# Substitutions in a nanobody designed against a bacterial riboflavin kinase/FMN adenylyltransferase

The target was a bacterial bifunctional riboflavin kinase/FMN adenylyltransferase, possibly a single domain of it.

Target sequence: MAGPPYRVSGTVVQGDGRGRRIGFPTANLETWPRQVLPANGVYACWAGLADRAAPHPAVVNIGVRPTFGGQSMTVEAHLIHFAGDLYGQTLALDFVQRLRGEQRFAGIEALVAQIANDREAAQQTLASL

Starting nanobody, numbered sequentially along the chain: QVQLVESGGGLVQAGDSLRLSCAASGRTSSIYEMAWFRQAPGKEREFVAAIVWEIDRTYYADSVRGRFTISKDNAKNTVNLRMNSLKSEDTAIYYCAAATTFLESGYYPPEEYNYWGQGTQVTVSS

Predicted complex (target, then binder):
């Protein structure tokens, strides 16, 4: 029997703007130091919004960035087919499948292409449920 | 194919400011991120600051946040590190590094940088 879905919830905070600059706007979730997160990588997720009954499909990146004395984890969600401002809202992410690990890229065009592939893979994974 | 030359190091007193520069030459159009690292005697090389070239994103080690500023000059293919309020703990060889790829998480651990300069000594006396 499958247990409950793995869920991460958080408040959407101001990010670095990288997703917008490369054409894939992201919601950056505030995380807590002892919050349990999945391994680094890119995931297909269902994204829940407080005032919406139906979840949205999402591609979520669990990453790392430098901090004082070490590194911290980041949670960046791109909601597929979503238009709107999520800043300050609570977003709940149900992790369905890890699509891939972190990659390095030799150009922004390669990154954009990979994100487009991830989005398609996430939609296919989530539609098969 | 990319060469990095640091300059601006020297001997200063605690509380002083210093500006380091790193000039990149060669195939600089392939550089996506540049960073400063430092290494004190008997210690491991540690991250100081980085700038992601095309999106102007910067980040800093907590030990230098608010005191150091990384900036770039696209016309000169140069990255600068302005170091204010220097402390004796800032004494180190400072290395410039550049990456011809980028990690999508928005940071690079030191092993991901493709090119390194030879370093410039910064000594902060009391």
């Amino acid at each position: 029997m499958a247990g409950p879905p793995y869920r991460v919830s958080g408040t959407v905070v101001q990010g670095d703007g990288r997703g917008r600059r490369i054409g894939f706007p992201t919601a950056n979730l505030e995380t807590w130091p002892r919050q349990v997160l999945p391994a680094n990588g890119v995931y297909a997720c269902w994204a829940g919004l407080a005032d919406r009954a139906a979840p949205h499909p999402a591609v979520v990146n669990i990453g790392v960035r430098p901090t004082f004395g070490g590194q911290s984890m980041t949670v960046e969600a791109h909601l597929i087919h979503f238009a709107g401002d999520l800043y300050g809202q609570t977003l709940a992410l149900d992790f369905v499948q890890r699509l891939r690990g972190e990659q390095r890229f030799a150009g922004i065009e390669a990154l954009v292409a990979q994100i487009a592939n991830d989005r398609e893979a996430a939609q296919q994974t989530l539609a098969s449920l | 194919q990319v060469q990095l030359v640091e300059s601006g190091g020297g001997l200063v007193q605690a509380g002083d400011s210093l500006r380091l520069s790193c000039a990149a030459s060669g195939r600089t159009s392939s550089i996506y991120e540049m960073a400063w690292f430092r290494q004190a005697p008997g210690k491991e090389r540690e991250f100081v600051a980085a700038i992601v070239w095309e999106i102007d994103r910067t980040y800093y080690a907590d030990s230098v946040r608010g005191r150091f500023t990384i900036s770039k000059d696209n016309a000169k293919n140069t990255v600068n590190l302005r170091m204010n309020s220097l402390k004796s703990e800032d004494t180190a060889i400072y290395y410039c590094a550049a990456a011809t790829t980028f990690l999508e998480s928005g940071y690079y651990p030191p092993e991901e940088y493709n090119y390194w300069g030879q370093g410039t000594q910064v000594t902060v006396s009391s």

Nothing here was measured: every structure and outcome is a computational prediction.

1. The first variant changed Leu103 to Phe in the nanobody's CDR3, where the leucine only grazed the target's Glu102, Gln103 and Arg104. The substitution was predicted to be deleterious, and the starting design remained the baseline. No reliable binding pose emerged, so there were no new contacts to interpret, but a rigid aromatic ring may have been hard to accommodate here.

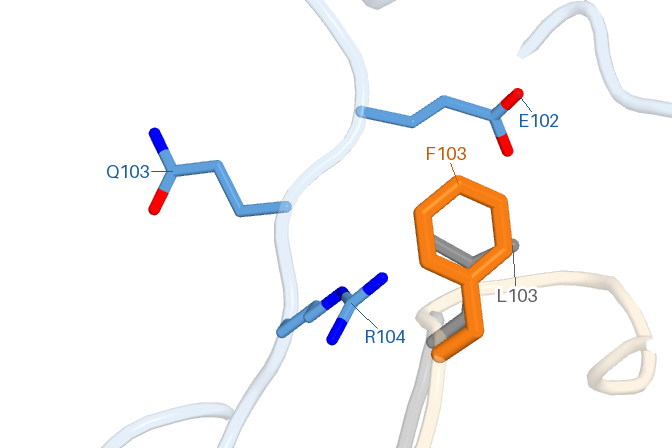
Leu103 to Phe beside the target's Glu102, Gln103 and Arg104, with the old side chain in gray, the new one in orange and target residues in blue. These views use one predicted model apiece and draw its polar contacts as dashes; the text counts only contacts that most of the models share.

2. Gly106 to Ala added a methyl group at a CDR3 position with no consistent target contact. The modelled interface deteriorated sharply, and the nanobody could not be placed with confidence. Glycine permits backbone angles that other residues resist, so it may have been shaping the loop.

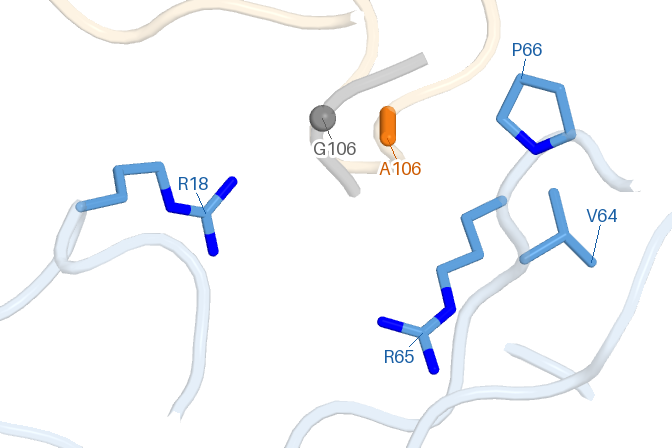
Gly106 to Ala, with the target's Arg18, Val64, Arg65 and Pro66.

3. Leu103 to Ile revisited the light contact with the target's Glu102, Gln103 and Arg104. This variant was predicted to bind much more weakly and had no dependable pose. Isoleucine is the same size as leucine but branches closer to the backbone. Taken with the phenylalanine result, this suggested that the position was sensitive to shape and that hydrophobicity alone was insufficient.

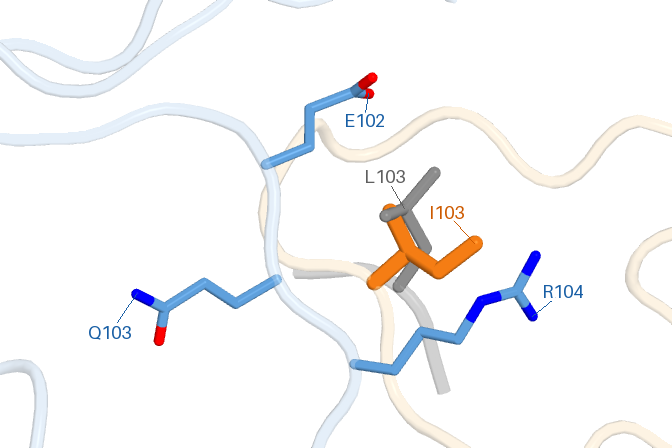
Leu103 to Ile, with the target's Glu102, Gln103 and Arg104.

4. Gly106 to Pro replaced the same noncontacting glycine with the most constrained amino acid. The change was predicted to be strongly deleterious, again leaving the pose uncertain. Both alanine and proline restrict the backbone and take up more room, so the loop probably needed glycine's flexibility or small size.

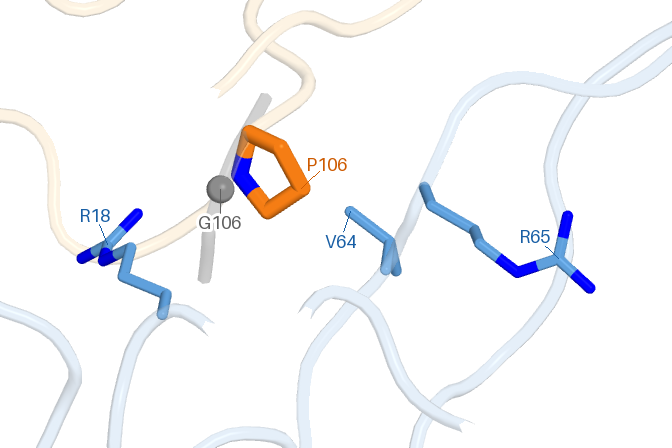
Gly106 to Pro, with the target's Arg18, Val64 and Arg65.

5. This variant combined Ile55 to Tyr and Arg57 to His in CDR2 with Thr101 to Trp in CDR3. Ile55 had rested against the target's Arg18 and made a backbone hydrogen bond to its Arg21. Arg57 had formed a salt bridge with the target's Asp16 while lying near the like charge of Arg18, and Thr101 had packed against the target's Arg104 and Phe105. The modelled interface deteriorated greatly, with no credible pose. Added bulk or the loss of the salt bridge could have contributed, but no one substitution could be blamed.

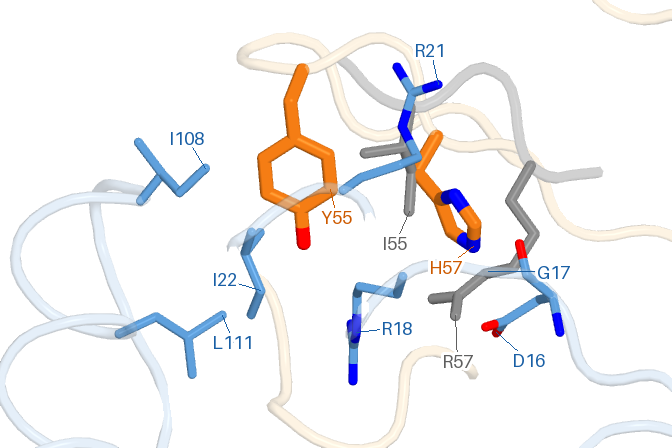
Arg57 to His and Ile55 to Tyr, with target residues including Asp16, Arg18, Arg21 and Ile22.

6. Tyr107 to His altered a CDR3 ring that lay against the target's Arg65 and Pro66. It was predicted to be about neutral, and the baseline kept its tyrosine. Histidine still packed against Pro66 but lost Arg65. Flat rings stack well on proline, which may have been the more useful contact.

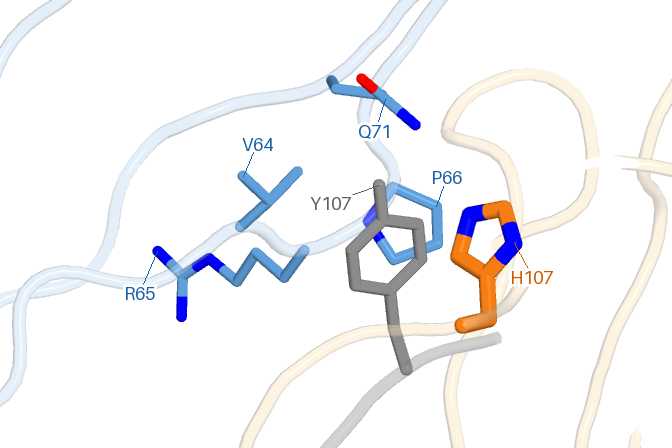
Tyr107 to His, with the target's Val64, Arg65, Pro66 and Gln71.

7. Glu104 to Arg reversed a charge in CDR3. The glutamate had formed a salt bridge with the target's Arg100, made backbone hydrogen bonds with its Arg18 and Gln103, and packed against its Phe105 and Leu111, though it also sat near the target's acidic Asp118. Binding was predicted to be far weaker, and no trustworthy pose was found. Replacing attraction to Arg100 with repulsion probably outweighed any benefit from Asp118.

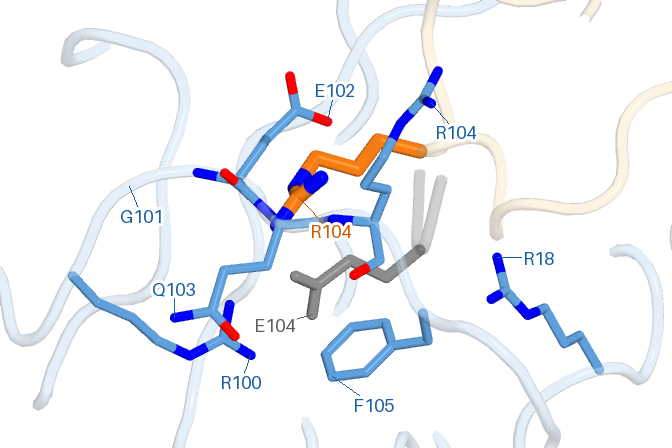
Glu104 to Arg, overlaid on the baseline pose, with target residues including Arg18, Arg100, Gln103 and Phe105.

8. Next came Ser105 to Phe, at a CDR3 serine that hydrogen-bonded to the target's Glu102. The substitution was predicted to be highly deleterious and gave no reliable complex. Phenylalanine has no hydroxyl to offer a carboxylate, and its ring may also have crowded the site.

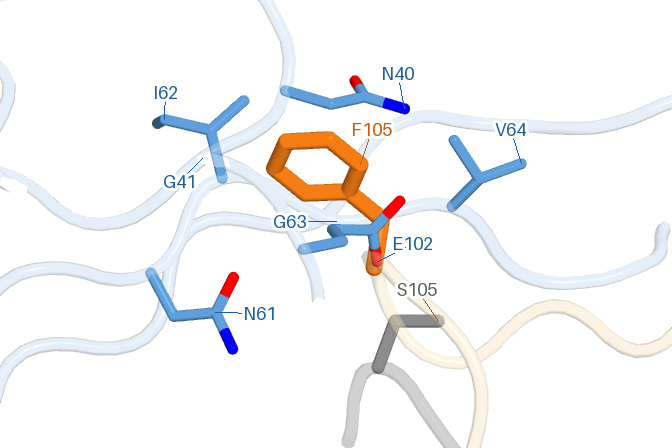
Ser105 to Phe, overlaid on the baseline pose, with target residues including Asn61, Val64 and Glu102.

9. Tyr59 to Asp, Ser105 to Val and Tyr107 to Ile were made together. Tyr59, in CDR2, had no lasting target contact, while Ser105 bonded to the target's Glu102 and Tyr107 leaned on its Arg65 and Pro66. The modelled interface deteriorated severely, and the pose was unresolved. Valine, like phenylalanine before it, removed the hydroxyl at position 105. That was a plausible cause, although it could not be separated from the loss of the two tyrosines.

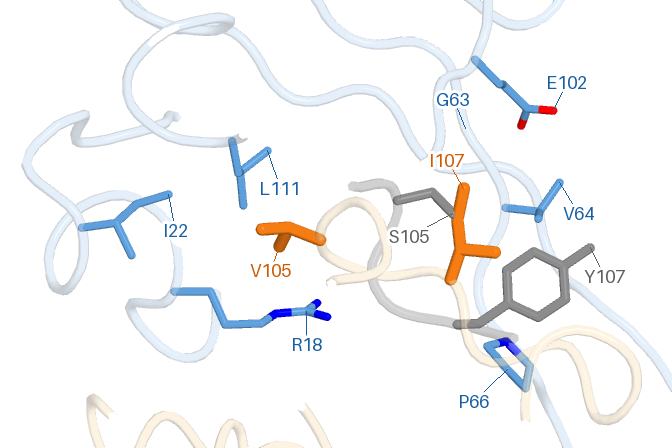
Ser105 to Val and Tyr107 to Ile, with target residues including Val64, Pro66 and Glu102.

10. Tyr108 to Ser shortened a CDR3 side chain that had no regular contact with the target. This variant was predicted to bind more tightly and became the baseline. Ser108 hydrogen-bonded to the target's Arg104, and the nanobody's Thr101 gained a backbone hydrogen bond to the same arginine. Bringing the hydroxyl close to the backbone apparently put it where Arg104 could use it.

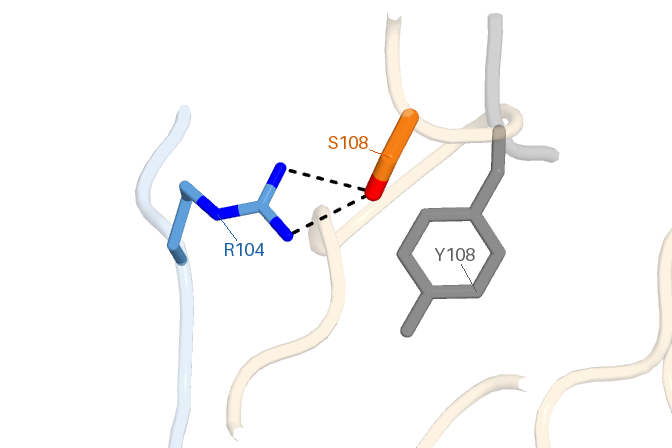
Tyr108 to Ser, with the target's Arg104.

11. On the Ser108 baseline came Arg57 to Trp, Thr101 to Asp and Glu112 to Ser. Arg57 had paired with the target's Asp16 but pressed against its similarly charged Arg18. Thr101 had hydrogen-bonded to the target's Arg104 and packed against it and Phe105, and Glu112, also in CDR3, had formed a salt bridge with Arg104. The modelled interface improved, and all three substitutions were carried forward.

Trp57 gave up the Asp16 salt bridge and lay across the target's Arg18, Ile22, Ile108 and Leu111. Asp101 formed a salt bridge with Arg104 and added contact with the target's Ala106, while Ser112 only brushed Arg104. Elsewhere in the nanobody, Glu33 gained a salt bridge to Arg104, Phe47 reached the target's Pro66, and Glu54 hydrogen-bonded to the backbone of its Ile108. The nanobody's Ile55 and Glu104 lost contacts with Arg18, and Glu104 also left Leu111. Covering a hydrophobic patch and rearranging the acids around Arg104 may both have helped, but no substitution was tested alone.

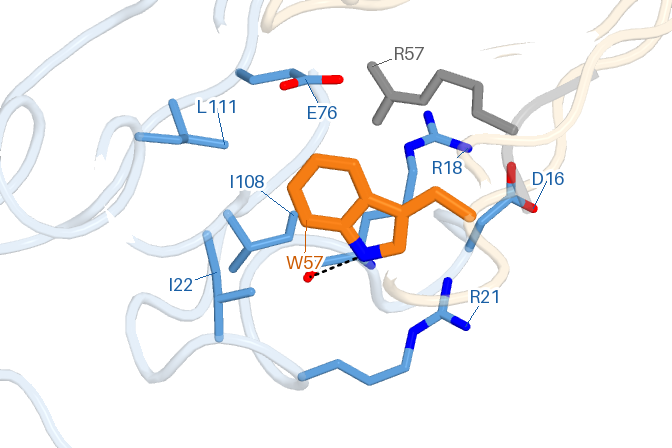
Arg57 to Trp, with target residues including Asp16, Arg18, Ile22, Ile108 and Leu111.

12. Ala99 to Leu enlarged a CDR3 residue that just reached the target's Arg104. The change was predicted to be deleterious and was not kept. Leu99 made no consistent target contact, and the nanobody's Glu33 lost its salt bridge to Arg104. Its Tyr32 shifted from the target's Ala106 and Gly107 to Ile108, while Trp57 gained contact with the target's Asp16. The extra bulk seemed to displace neighbors without adding a contact of its own.

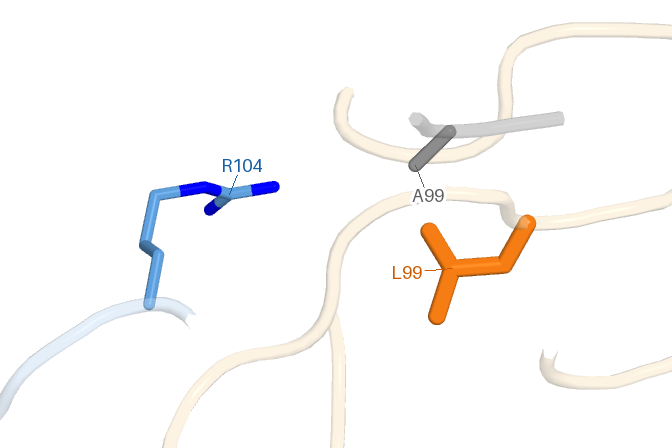
Ala99 to Leu, with the target's Arg104.

13. Phe102 to Trp changed a CDR3 residue that nestled among the target's Phe105, Gly107, Ile108 and Leu111 and made a backbone-to-backbone hydrogen bond with Phe105. Predicted binding was much weaker, so the baseline stood. Trp102 kept that bond and added another to the Phe105 backbone, but packed only against Leu111. The nanobody's Trp57 moved from Ile22 and Ile108 toward Asp16 on the target, and the Glu33 salt bridge disappeared. The larger ring probably fitted the hydrophobic site poorly, at a cost that extra hydrogen bonding did not repay.

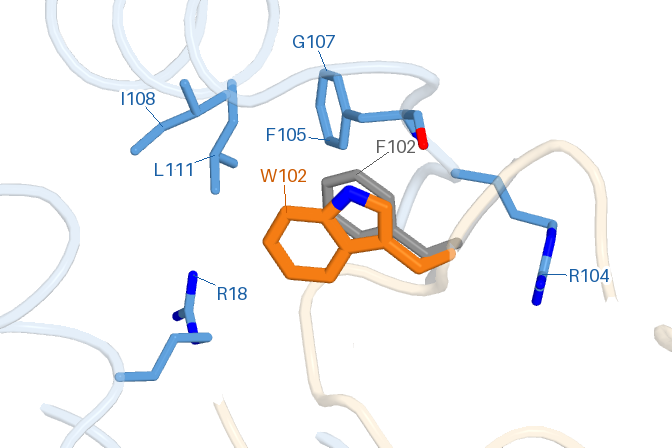
Phe102 to Trp, with target residues including Phe105, Gly107, Ile108 and Leu111.

14. Glu54 to Gly removed a CDR2 side chain that packed against the target's Ile108 and hydrogen-bonded to its backbone. The modelled interface deteriorated markedly, and the variant was dropped. Gly54 had no stable contact, and the nanobody also lost the contacts of Glu33 with Arg104, Phe47 with Pro66 and Trp57 with Ile108. Carboxylates pair well with exposed backbone NH groups near the start of a helix, so Glu54 may have been anchoring the wider interface at Ile108.

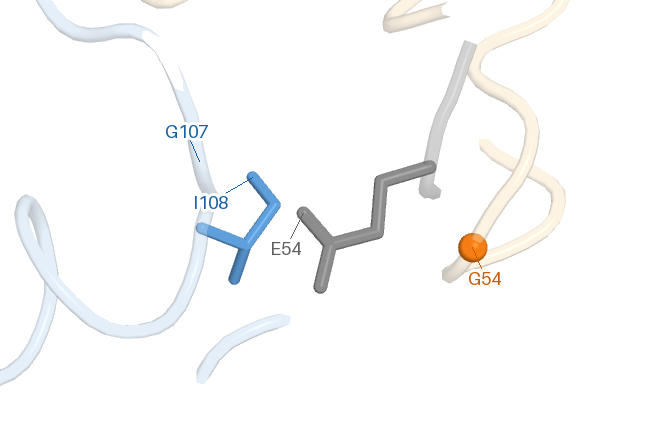
Glu54 to Gly, with the target's Gly107 and Ile108.

15. Tyr32 to Lys replaced a CDR1 ring that packed against the target's Ala106 and Gly107 and hydrogen-bonded to the Ala106 backbone. The substitution was predicted to be beneficial and joined the baseline. Lys32 retained only the packing against Ala106, so the contacts did not explain the gain.

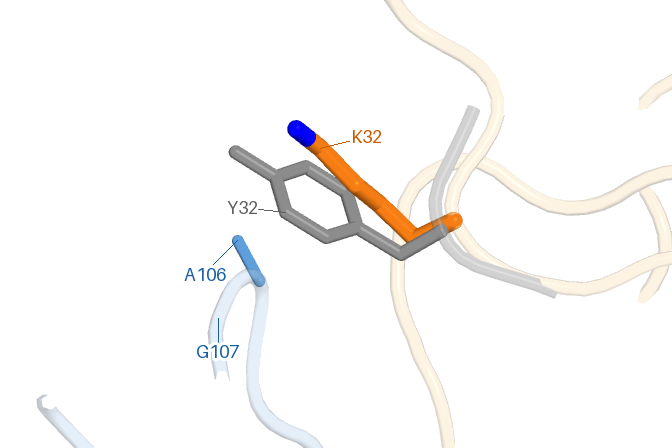
Tyr32 to Lys, with the target's Ala106 and Gly107.

The best design overall carried Tyr32 to Lys, Arg57 to Trp, Thr101 to Asp, Tyr108 to Ser and Glu112 to Ser. Its interface was modelled with confidence, and it was predicted to bind much more tightly than the starting nanobody.

Final sequence: QVQLVESGGGLVQAGDSLRLSCAASGRTSSIKEMAWFRQAPGKEREFVAAIVWEIDWTYYADSVRGRFTISKDNAKNTVNLRMNSLKSEDTAIYYCAAATDFLESGYSPPESYNYWGQGTQVTVSS

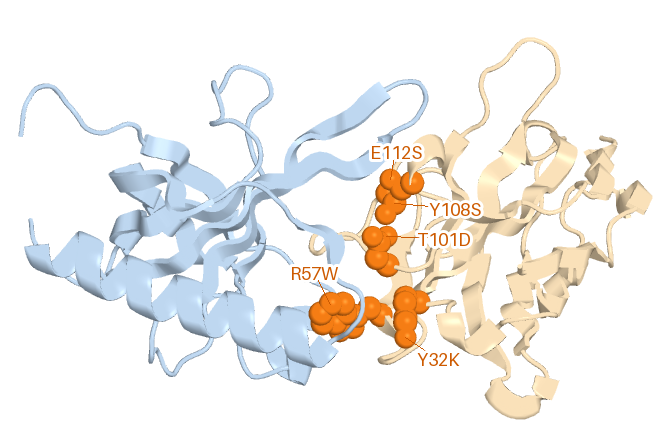
The final complex, with the target in pale blue, the nanobody in pale orange and side chains that differ from the start as orange spheres.

The predictions favored a binder that met this target's arginines with acids and small hydroxyl groups. The target's Arg104 was the polar hub, engaged in the final model by the nanobody's Glu33, Asp101, Ser108 and Ser112. The nanobody's Glu104 paired with the target's Arg100, and its Ser105 supplied a hydroxyl to the target's Glu102.

The target's hydrophobic patch of Ile22, Phe105, Ile108 and Leu111 favored well-fitted aromatics: phenylalanine at nanobody position 102 and, as part of a combined change, tryptophan at 57. Backbone pairing of the nanobody's Phe102 and Glu104 with the target's Phe105 and Gln103 held CDR3 alongside this patch, and Glu54 secured the target's Ile108. Either tyrosine or histidine at nanobody position 107 suited the target's Pro66, and lysine was preferred to tyrosine at position 32.

On the nanobody, the predictions argued against a positive charge at 104, extra bulk at 99 or 102, a hydrophobic residue at 105 and removal of the Glu54 side chain. They also favored leaving Leu103 and Gly106 alone, since both mattered more than their sparse starting contacts suggested.